# Fitting a minibinder to ribosomal protein bL9c

An isoleucine sits at the very tip of the target chain, offering a binder both a greasy side chain and a backbone open to hydrogen bonds. Nearby lie several strands and a lysine-rich helical patch. The target is large ribosomal subunit protein bL9c from Ceramiales.

Target sequence: MVKKKIEVILKKDCANIGNKNKLIKVNRGYAFNYLIPNEIAEIATKNKIKHLNMFQIIQENKLQDNQIKAEQLENNLKKIKKITVFKKVGDENYIFGNINEKDIIERILKFTGIKLNKKQIKIPSIKQIGSFQIEINLFDNKFCQLKLNIIPINI

Starting minibinder, 76 residues: GEKEELKKRLKKLAKQLLNDPEDQDEAVEYFIKVISNKKEVTPKRRKRIKEIAKILFELSDEEAEKFVNYYVSLKQ

This is the structural model for those sequences.
Amino acid sequence: MVKKKIEVILKKDCANIGNKNKLIKVNRGYAFNYLIPNEIAEIATKNKIKHLNMFQIIQENKLQDNQIKAEQLENNLKKIKKITVFKKVGDENYIFGNINEKDIIERILKFTGIKLNKKQIKIPSIKQIGSFQIEINLFDNKFCQLKLNIIPINI
Amino acid sequence: GEKEELKKRLKKLAKQLLNDPEDQDEAVEYFIKVISNKKEVTPKRRKRIKEIAKILFELSDEEAEKFVNYYVSLKQ
Repeated sequence: MVKKKIEVILKKDCANIGNKNKLIKVNRGYAFNYLIPNEIAEIATKNKIKHLNMFQIIQENKLQDNQIKAEQLENNLKKIKKITVFKKVGDENYIFGNINEKDIIERILKFTGIKLNKKQIKIPSIKQIGSFQIEINLFDNKFCQLKLNIIPINI
Repeated sequence: GEKEELKKRLKKLAKQLLNDPEDQDEAVEYFIKVISNKKEVTPKRRKRIKEIAKILFELSDEEAEKFVNYYVSLKQ
């Protein structure tokens, strides 16, 4: 007798089977005698499968778009290599105010035409003039490092 | 004039030290203003100028000391 398989959607994370909401093919007996009665899975109707496939395609397209954006951003950032921010300084080369993501976003926008979100920028605590490294998130958890020079606007 | 000669010297130095033309221009424009400024060069101001030279011309501490001695001391 040929063992028939059916498609079910997991209702819970289940070790060795898969995560919640995953579509899996299982033996019919396993589904009807164990998974479904114990509320571990449900029958995957044709409409539910269609919805899951559509959602997956949308997520894949978003991921691809983000990868293209990250590559474009990286290429533009490589052209500048560094940015310089001018700040008013006081005693012992301490700057007035703080360096925040806004200062860096405005400078990068001016040079590249690309407006970054402040969540994309990680800066160290900067209190004096100097040369520092900052990180730019290129989407999809890729990072690019950029040199940041803090120079007095007037000596 | 004297300012034009300073600019020529700084441009030559920037071309030898820095690869990016924009970095060269940034360093030259900044230091023309600093060196042409007739403000008194206190030890504190001299130290600050040295640190900026290390940043903008990418100089070592020893190279920055020579830079300040030549360009800032001539001003005095």

All structures and binding effects here come from computation rather than experiment.

At the start, binder helix 2 rests Y30 against target F86, I151 and the terminal I155, while helix 3 covers the end of the target chain and reaches its G90 and D91. Each step mutates the template, meaning the best design so far, and only improvements carry forward.

## Step 1: R45M and R48Q

Problem: Is the R45M/R48Q variant likely to gain or lose affinity?

Solution: It is likely to lose affinity, so the template stands. On binder helix 3, R45 only grazes target I155, whereas R48 packs against it and hydrogen-bonds to target N93 and the G90 backbone. The variant has no reliable pose to inspect. Losing the long reach of R48 is a plausible cause, but the mutations are not tested separately.

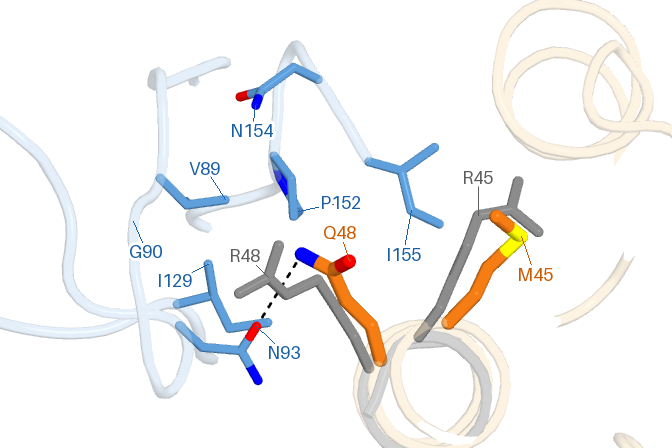
R45M and R48Q, with old side chains in gray, new ones in orange, and target residues including G90, N93 and I155 in blue. The close-ups each come from a single predicted structure, whose polar contacts are dashed; the text follows the consensus of the predictions, so the two can differ.

## Step 2: D23Q and V34Q

Problem: Which direction does predicted binding move with D23Q and V34Q?

Solution: Sharply upward, and both helix 2 mutations enter the template. Binder Q23 trades aspartate's salt bridge with target K82 for a hydrogen bond to that residue's backbone and packing against F111. Where V34 hardly reaches target I155, Q34 lies against it and bonds to the I153 and I155 backbones. Binder E26 also switches its salt bridge from target K82 to R107. Glutamine's length and amide seem suited to exposed backbone, though either mutation could dominate.

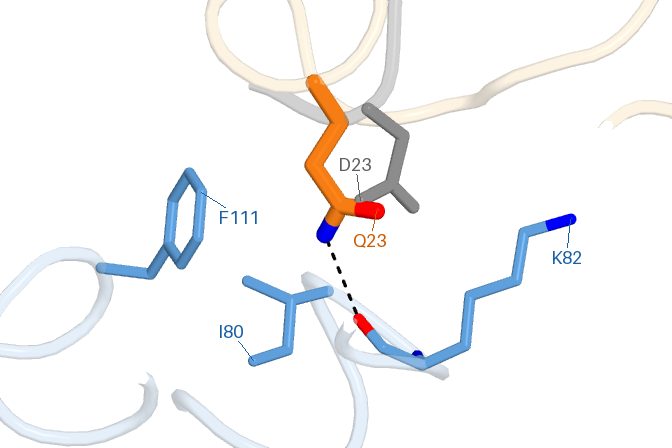
D23Q beside target I80, K82 and F111, with the old binder overlaid on the new pose.

## Step 3: E26Q

Problem: Is E26Q predicted to be a gain-of-affinity mutation?

Solution: No, modelled affinity falls steeply, and E26 stays. This helix 2 glutamate touches target F86 and pairs with R107 and K110. Glutamine keeps the F86 contact and adds a hydrogen bond to target T84, but cannot form the salt bridges. Since the side chains are similar in size, charge is probably what matters.

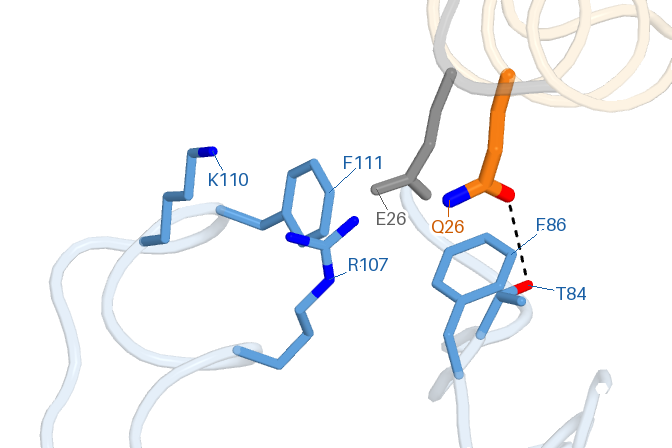
E26Q among target T84, F86, R107 and K110.

## Step 4: E26Q and E58Q

Problem: Is modelled binding impaired by E26Q with E58Q?

Solution: Yes, severely, and neither is kept. Binder E26 loses the charge that attracts target R107 and K110, and loop residue E58 loses the charge that attracts K82 and K147. No dependable pose emerges. E26Q is already very costly alone, so this says little about E58Q.

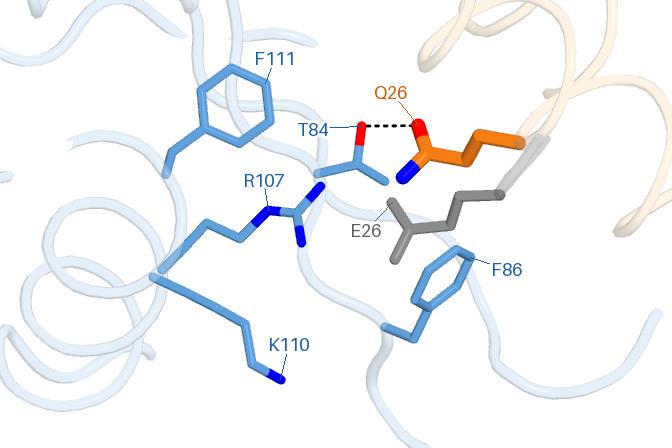
E26Q with target F86, R107, K110 and F111.

## Step 5: E58P

Problem: Does E58P reduce the binder's predicted affinity?

Solution: No, it seems steady, and the template keeps E58. Proline gives up the loop's salt bridges with target K82 and K147 and finds no lasting contact, while binder L56 leaves target I151. These bridges appear dispensable, perhaps because flexible lysines are about as content surrounded by water.

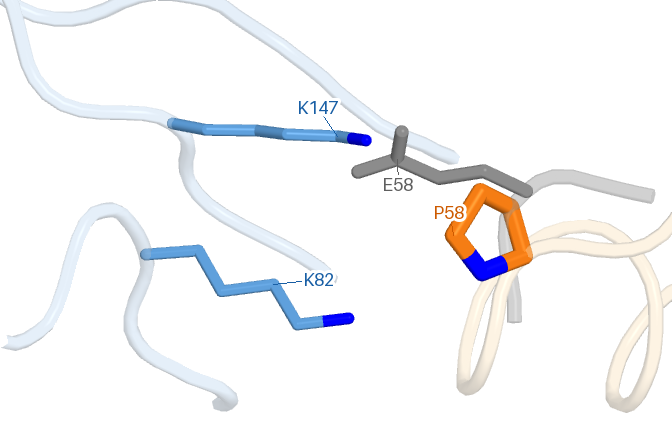
E58P near target K82 and K147.

## Step 6: I52T

Problem: Is I52T predicted to strengthen or weaken binding?

Solution: It is predicted to strengthen it, and T52 joins the template. On helix 3, threonine touches target I151, P152 and I155, just as isoleucine does. The new contacts lie elsewhere: binder L17 makes a backbone hydrogen bond to target K82, binder F31 meets target I155, and binder R48 meets target V89. A smaller side chain may let the helices settle more closely.

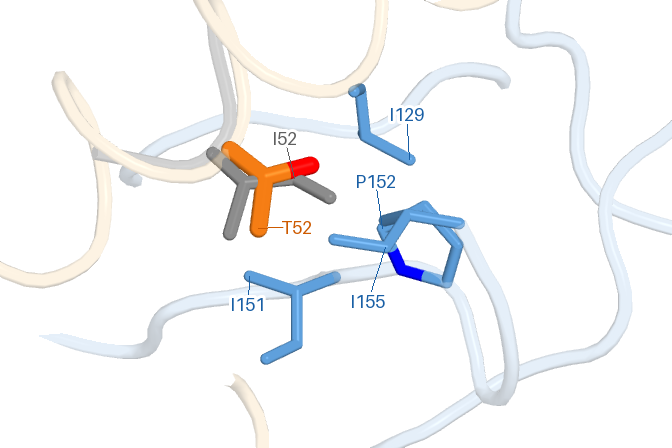
I52T against target I151, P152 and I155.

## Step 7: F31L and I55Y

Problem: Is the F31L/I55Y variant likely to gain or lose affinity?

Solution: A loss is likely, so both are dropped. On helix 2, L31 lacks phenylalanine's contact with target I155. On helix 3, Y55 still touches target I129 and G130, but exchanges packing against N149 and I151 for a backbone hydrogen bond to N149. Binder L17 also loses its bond to target K82. Poorer packing at either mutated site could be responsible.

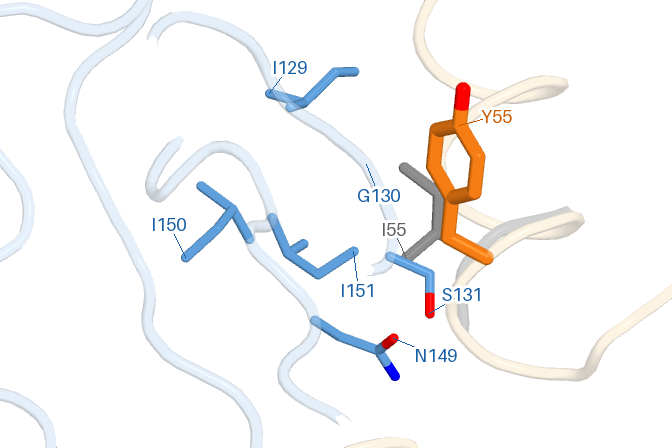
I55Y beside target I129, G130, N149 and I151.

## Step 8: L17Q and D20F

Problem: Which way does computed binding move with L17Q and D20F?

Solution: Upward, and the template takes both. On helix 1, Q17 keeps the backbone hydrogen bond to target K82 and also bonds through its side chain. In the following loop, D20 only skims target I80 and F111, whereas F20 packs against both and K79. Binder Q23 gains contact with target I80 too. An aromatic ring should suit this greasy patch, but the credit belongs to the pair.

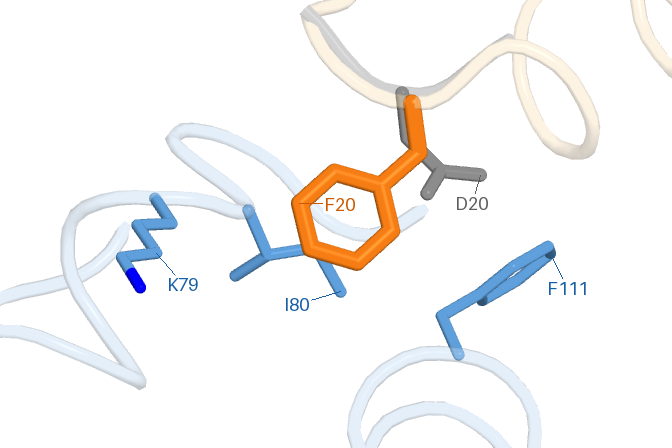
D20F with target K79, I80 and F111.

## Step 9: E26D

Problem: Is E26D expected to be a gain-of-affinity mutation?

Solution: No, it lowers predicted affinity and is set aside. Aspartate keeps the charge and the salt bridge with target K110, but loses R107 and F86. Being one carbon shorter, it apparently cannot span the site from helix 2, which suggests that reach matters along with charge.

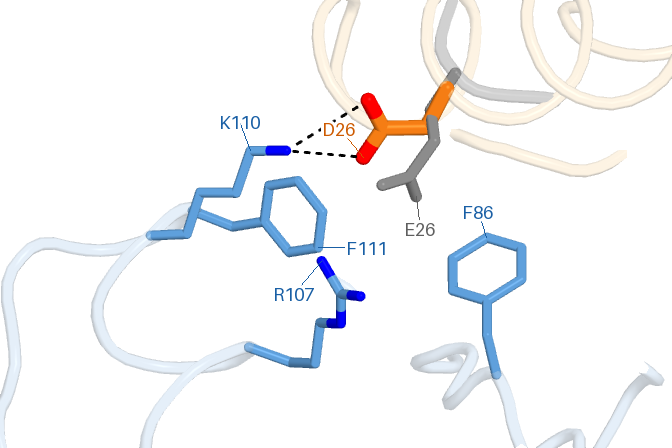
E26D facing target F86, R107 and K110.

## Step 10: L18K and L56I

Problem: Is predicted binding impaired by L18K and L56I?

Solution: Yes, heavily, so the template is unchanged. Loop residue L18 packs against target K82, while K18 merely brushes K81. Binder neighbors Q17 and N19 lose their hydrogen bonds to target K82 and K79. On helix 3, I56 preserves leucine's contact with target I151. A positive charge among the target's lysines is the likelier culprit, though it is not tested alone.

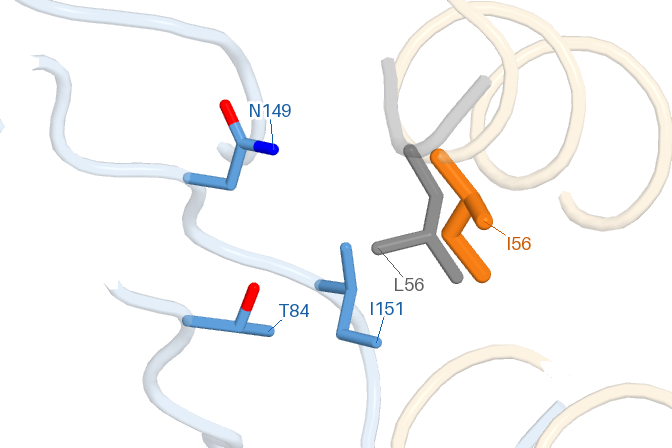
L56I near target T84, N149 and I151.

## Step 11: T52K

Problem: Does T52K reduce modelled affinity?

Solution: Yes, it seems to drop a long way, and T52 stays. Lysine still touches target P152 and I155 and adds a hydrogen bond to the N154 backbone, but leaves I151. Binder R48 loses target V89, and even distant Q17 loses its backbone bond to target K82. A long, charged side chain on this nonpolar surface may shift the whole binder.

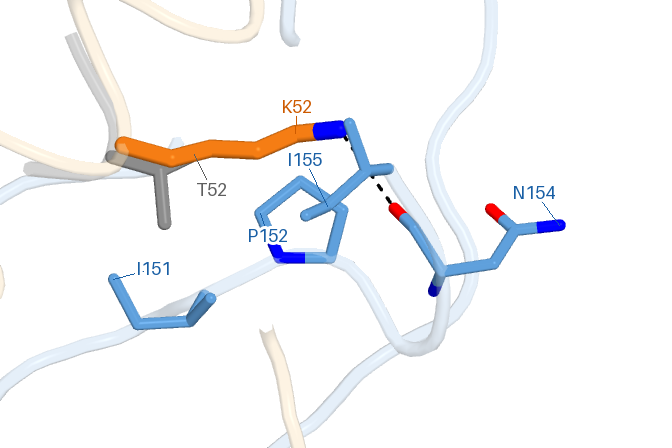
T52K among target I151, P152, N154 and I155.

## Step 12: Q23F and Q34E

Problem: Are Q23F and Q34E predicted to strengthen or weaken binding?

Solution: They are predicted to weaken it greatly, so both helix 2 glutamines remain. Binder F23 packs against target I83 and F111 but gives up I80 and the K82 backbone bond. Binder E34 still touches target I155 but loses the bond to its backbone and the contact with N154. Neither new side chain can normally donate a hydrogen bond, which may explain their joint cost.

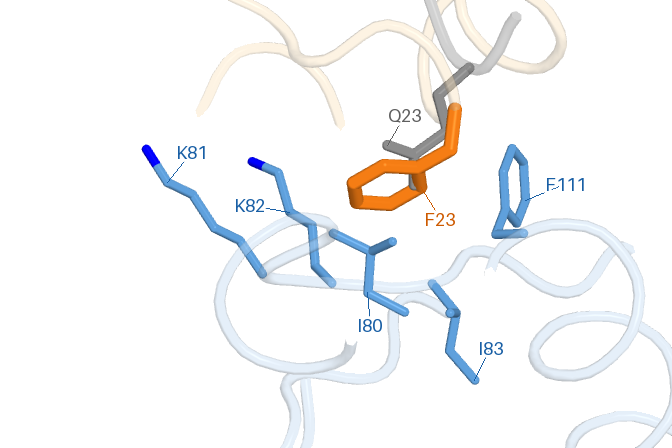
Q23F beside target I80, K82, I83 and F111.

## Step 13: L18F and L56Y

Problem: Is the L18F/L56Y variant likely to gain or lose affinity?

Solution: Likely neither; affinity probably holds, and the template keeps its leucines. In the loop, F18 packs against target K82 as leucine does. On helix 3, Y56 extends beyond target I151 to T84 and F86. Meanwhile binder F20 and Q23 slip off target I80 and Q17 loses its backbone bond, so gains and losses may cancel.

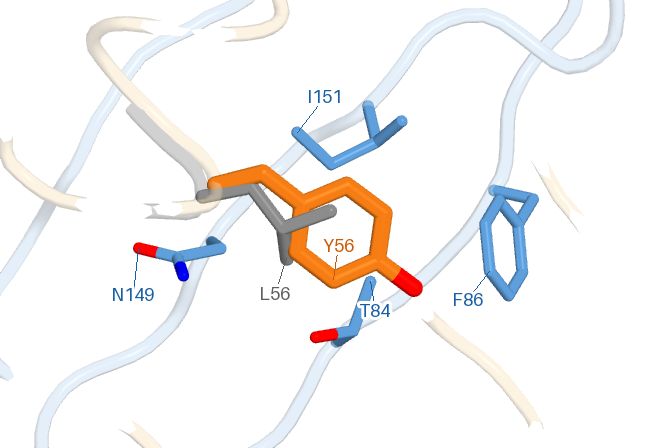
L56Y with target T84, F86 and I151.

## Step 14: Q17N and R45K

Problem: Which direction does predicted binding move with Q17N and R45K?

Solution: It stays about flat, and neither is adopted. Binder N17 keeps the backbone bond to target K82 but loses the side-chain bond. Binder K45 still packs against target I155 without bonding to its backbone. The missing hydrogen bonds appear to contribute little.

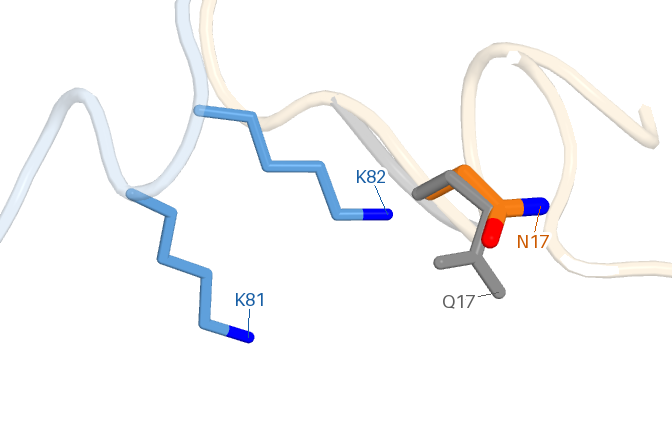
Q17N next to target K81 and K82.

## Step 15: I55F

Problem: Is I55F a predicted gain-of-affinity mutation?

Solution: No, computed affinity falls, and I55 stays. Phenylalanine retains target I129, G130 and I151 but loses N149, while binder Q23 loses target I80. Tyrosine also gives up N149 packing in step 7, suggesting that this surface fits a compact, branched side chain better than a ring.

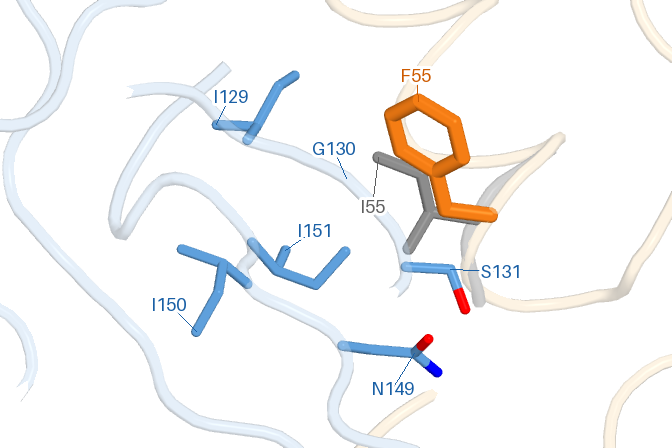
I55F beside target I129, G130, N149 and I151.

## Step 16: R45Y

Problem: Is modelled binding impaired by R45Y?

Solution: No, it is roughly preserved, and the template stands. Tyrosine on helix 3 packs against target I155 without arginine's bond to the backbone. Binder F31, T52 and Y71 all lose touch with I155, so the contacts do not readily explain the tolerance. Positive charge seems optional at this position.

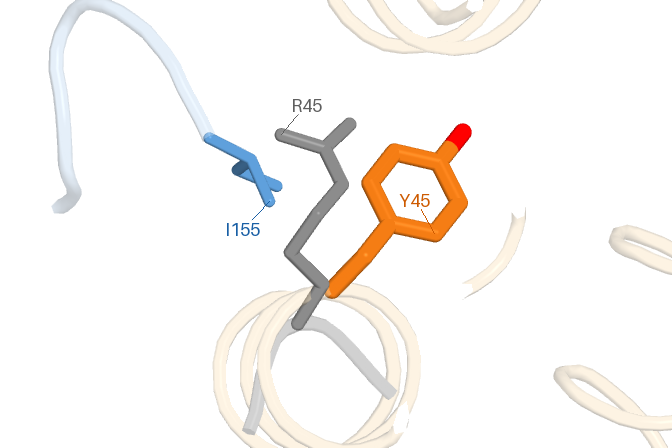
R45Y alongside target I155.

## The final design

The best design is the template from step 8, which carries L17Q, D20F, D23Q, V34Q and I52T. It is predicted to bind far better than the start, with a confidently modelled interface.

Final sequence: GEKEELKKRLKKLAKQQLNFPEQQDEAVEYFIKQISNKKEVTPKRRKRIKETAKILFELSDEEAEKFVNYYVSLKQ

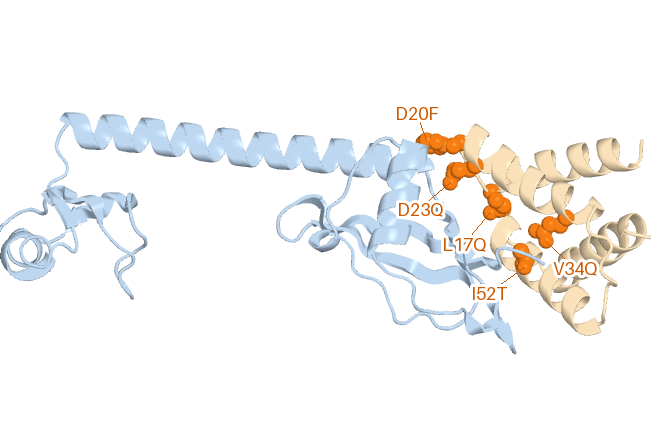
The final complex, with the target pale blue, the binder pale orange and the mutated side chains as orange spheres.

## What this target wants

The predictions most clearly favor glutamate at binder position 26, with the charge and length to reach target R107 and K110 while touching F86. They also favor glutamines at 23 and 34, tested only as a pair, which bond to the target backbone at K82 and I155.

On helix 3, the models prefer a small threonine at 52 against target I151 and P152, and isoleucine at 55. Binder R48 looks worth keeping, as does Y30, which packs broadly but is never mutated. Near the target's lysine-rich patch, the favored arrangement is a nonpolar residue at binder position 18, with F20 covering target I80 and F111, though both inferences rest on paired mutations. Binder positions 17, 45, 56 and 58 tolerate some change.

The predictions argue against neutralizing or shortening binder E26, replacing both glutamines with side chains that cannot donate hydrogen bonds, placing a ring at 55, or putting lysine at 52 and probably at 18.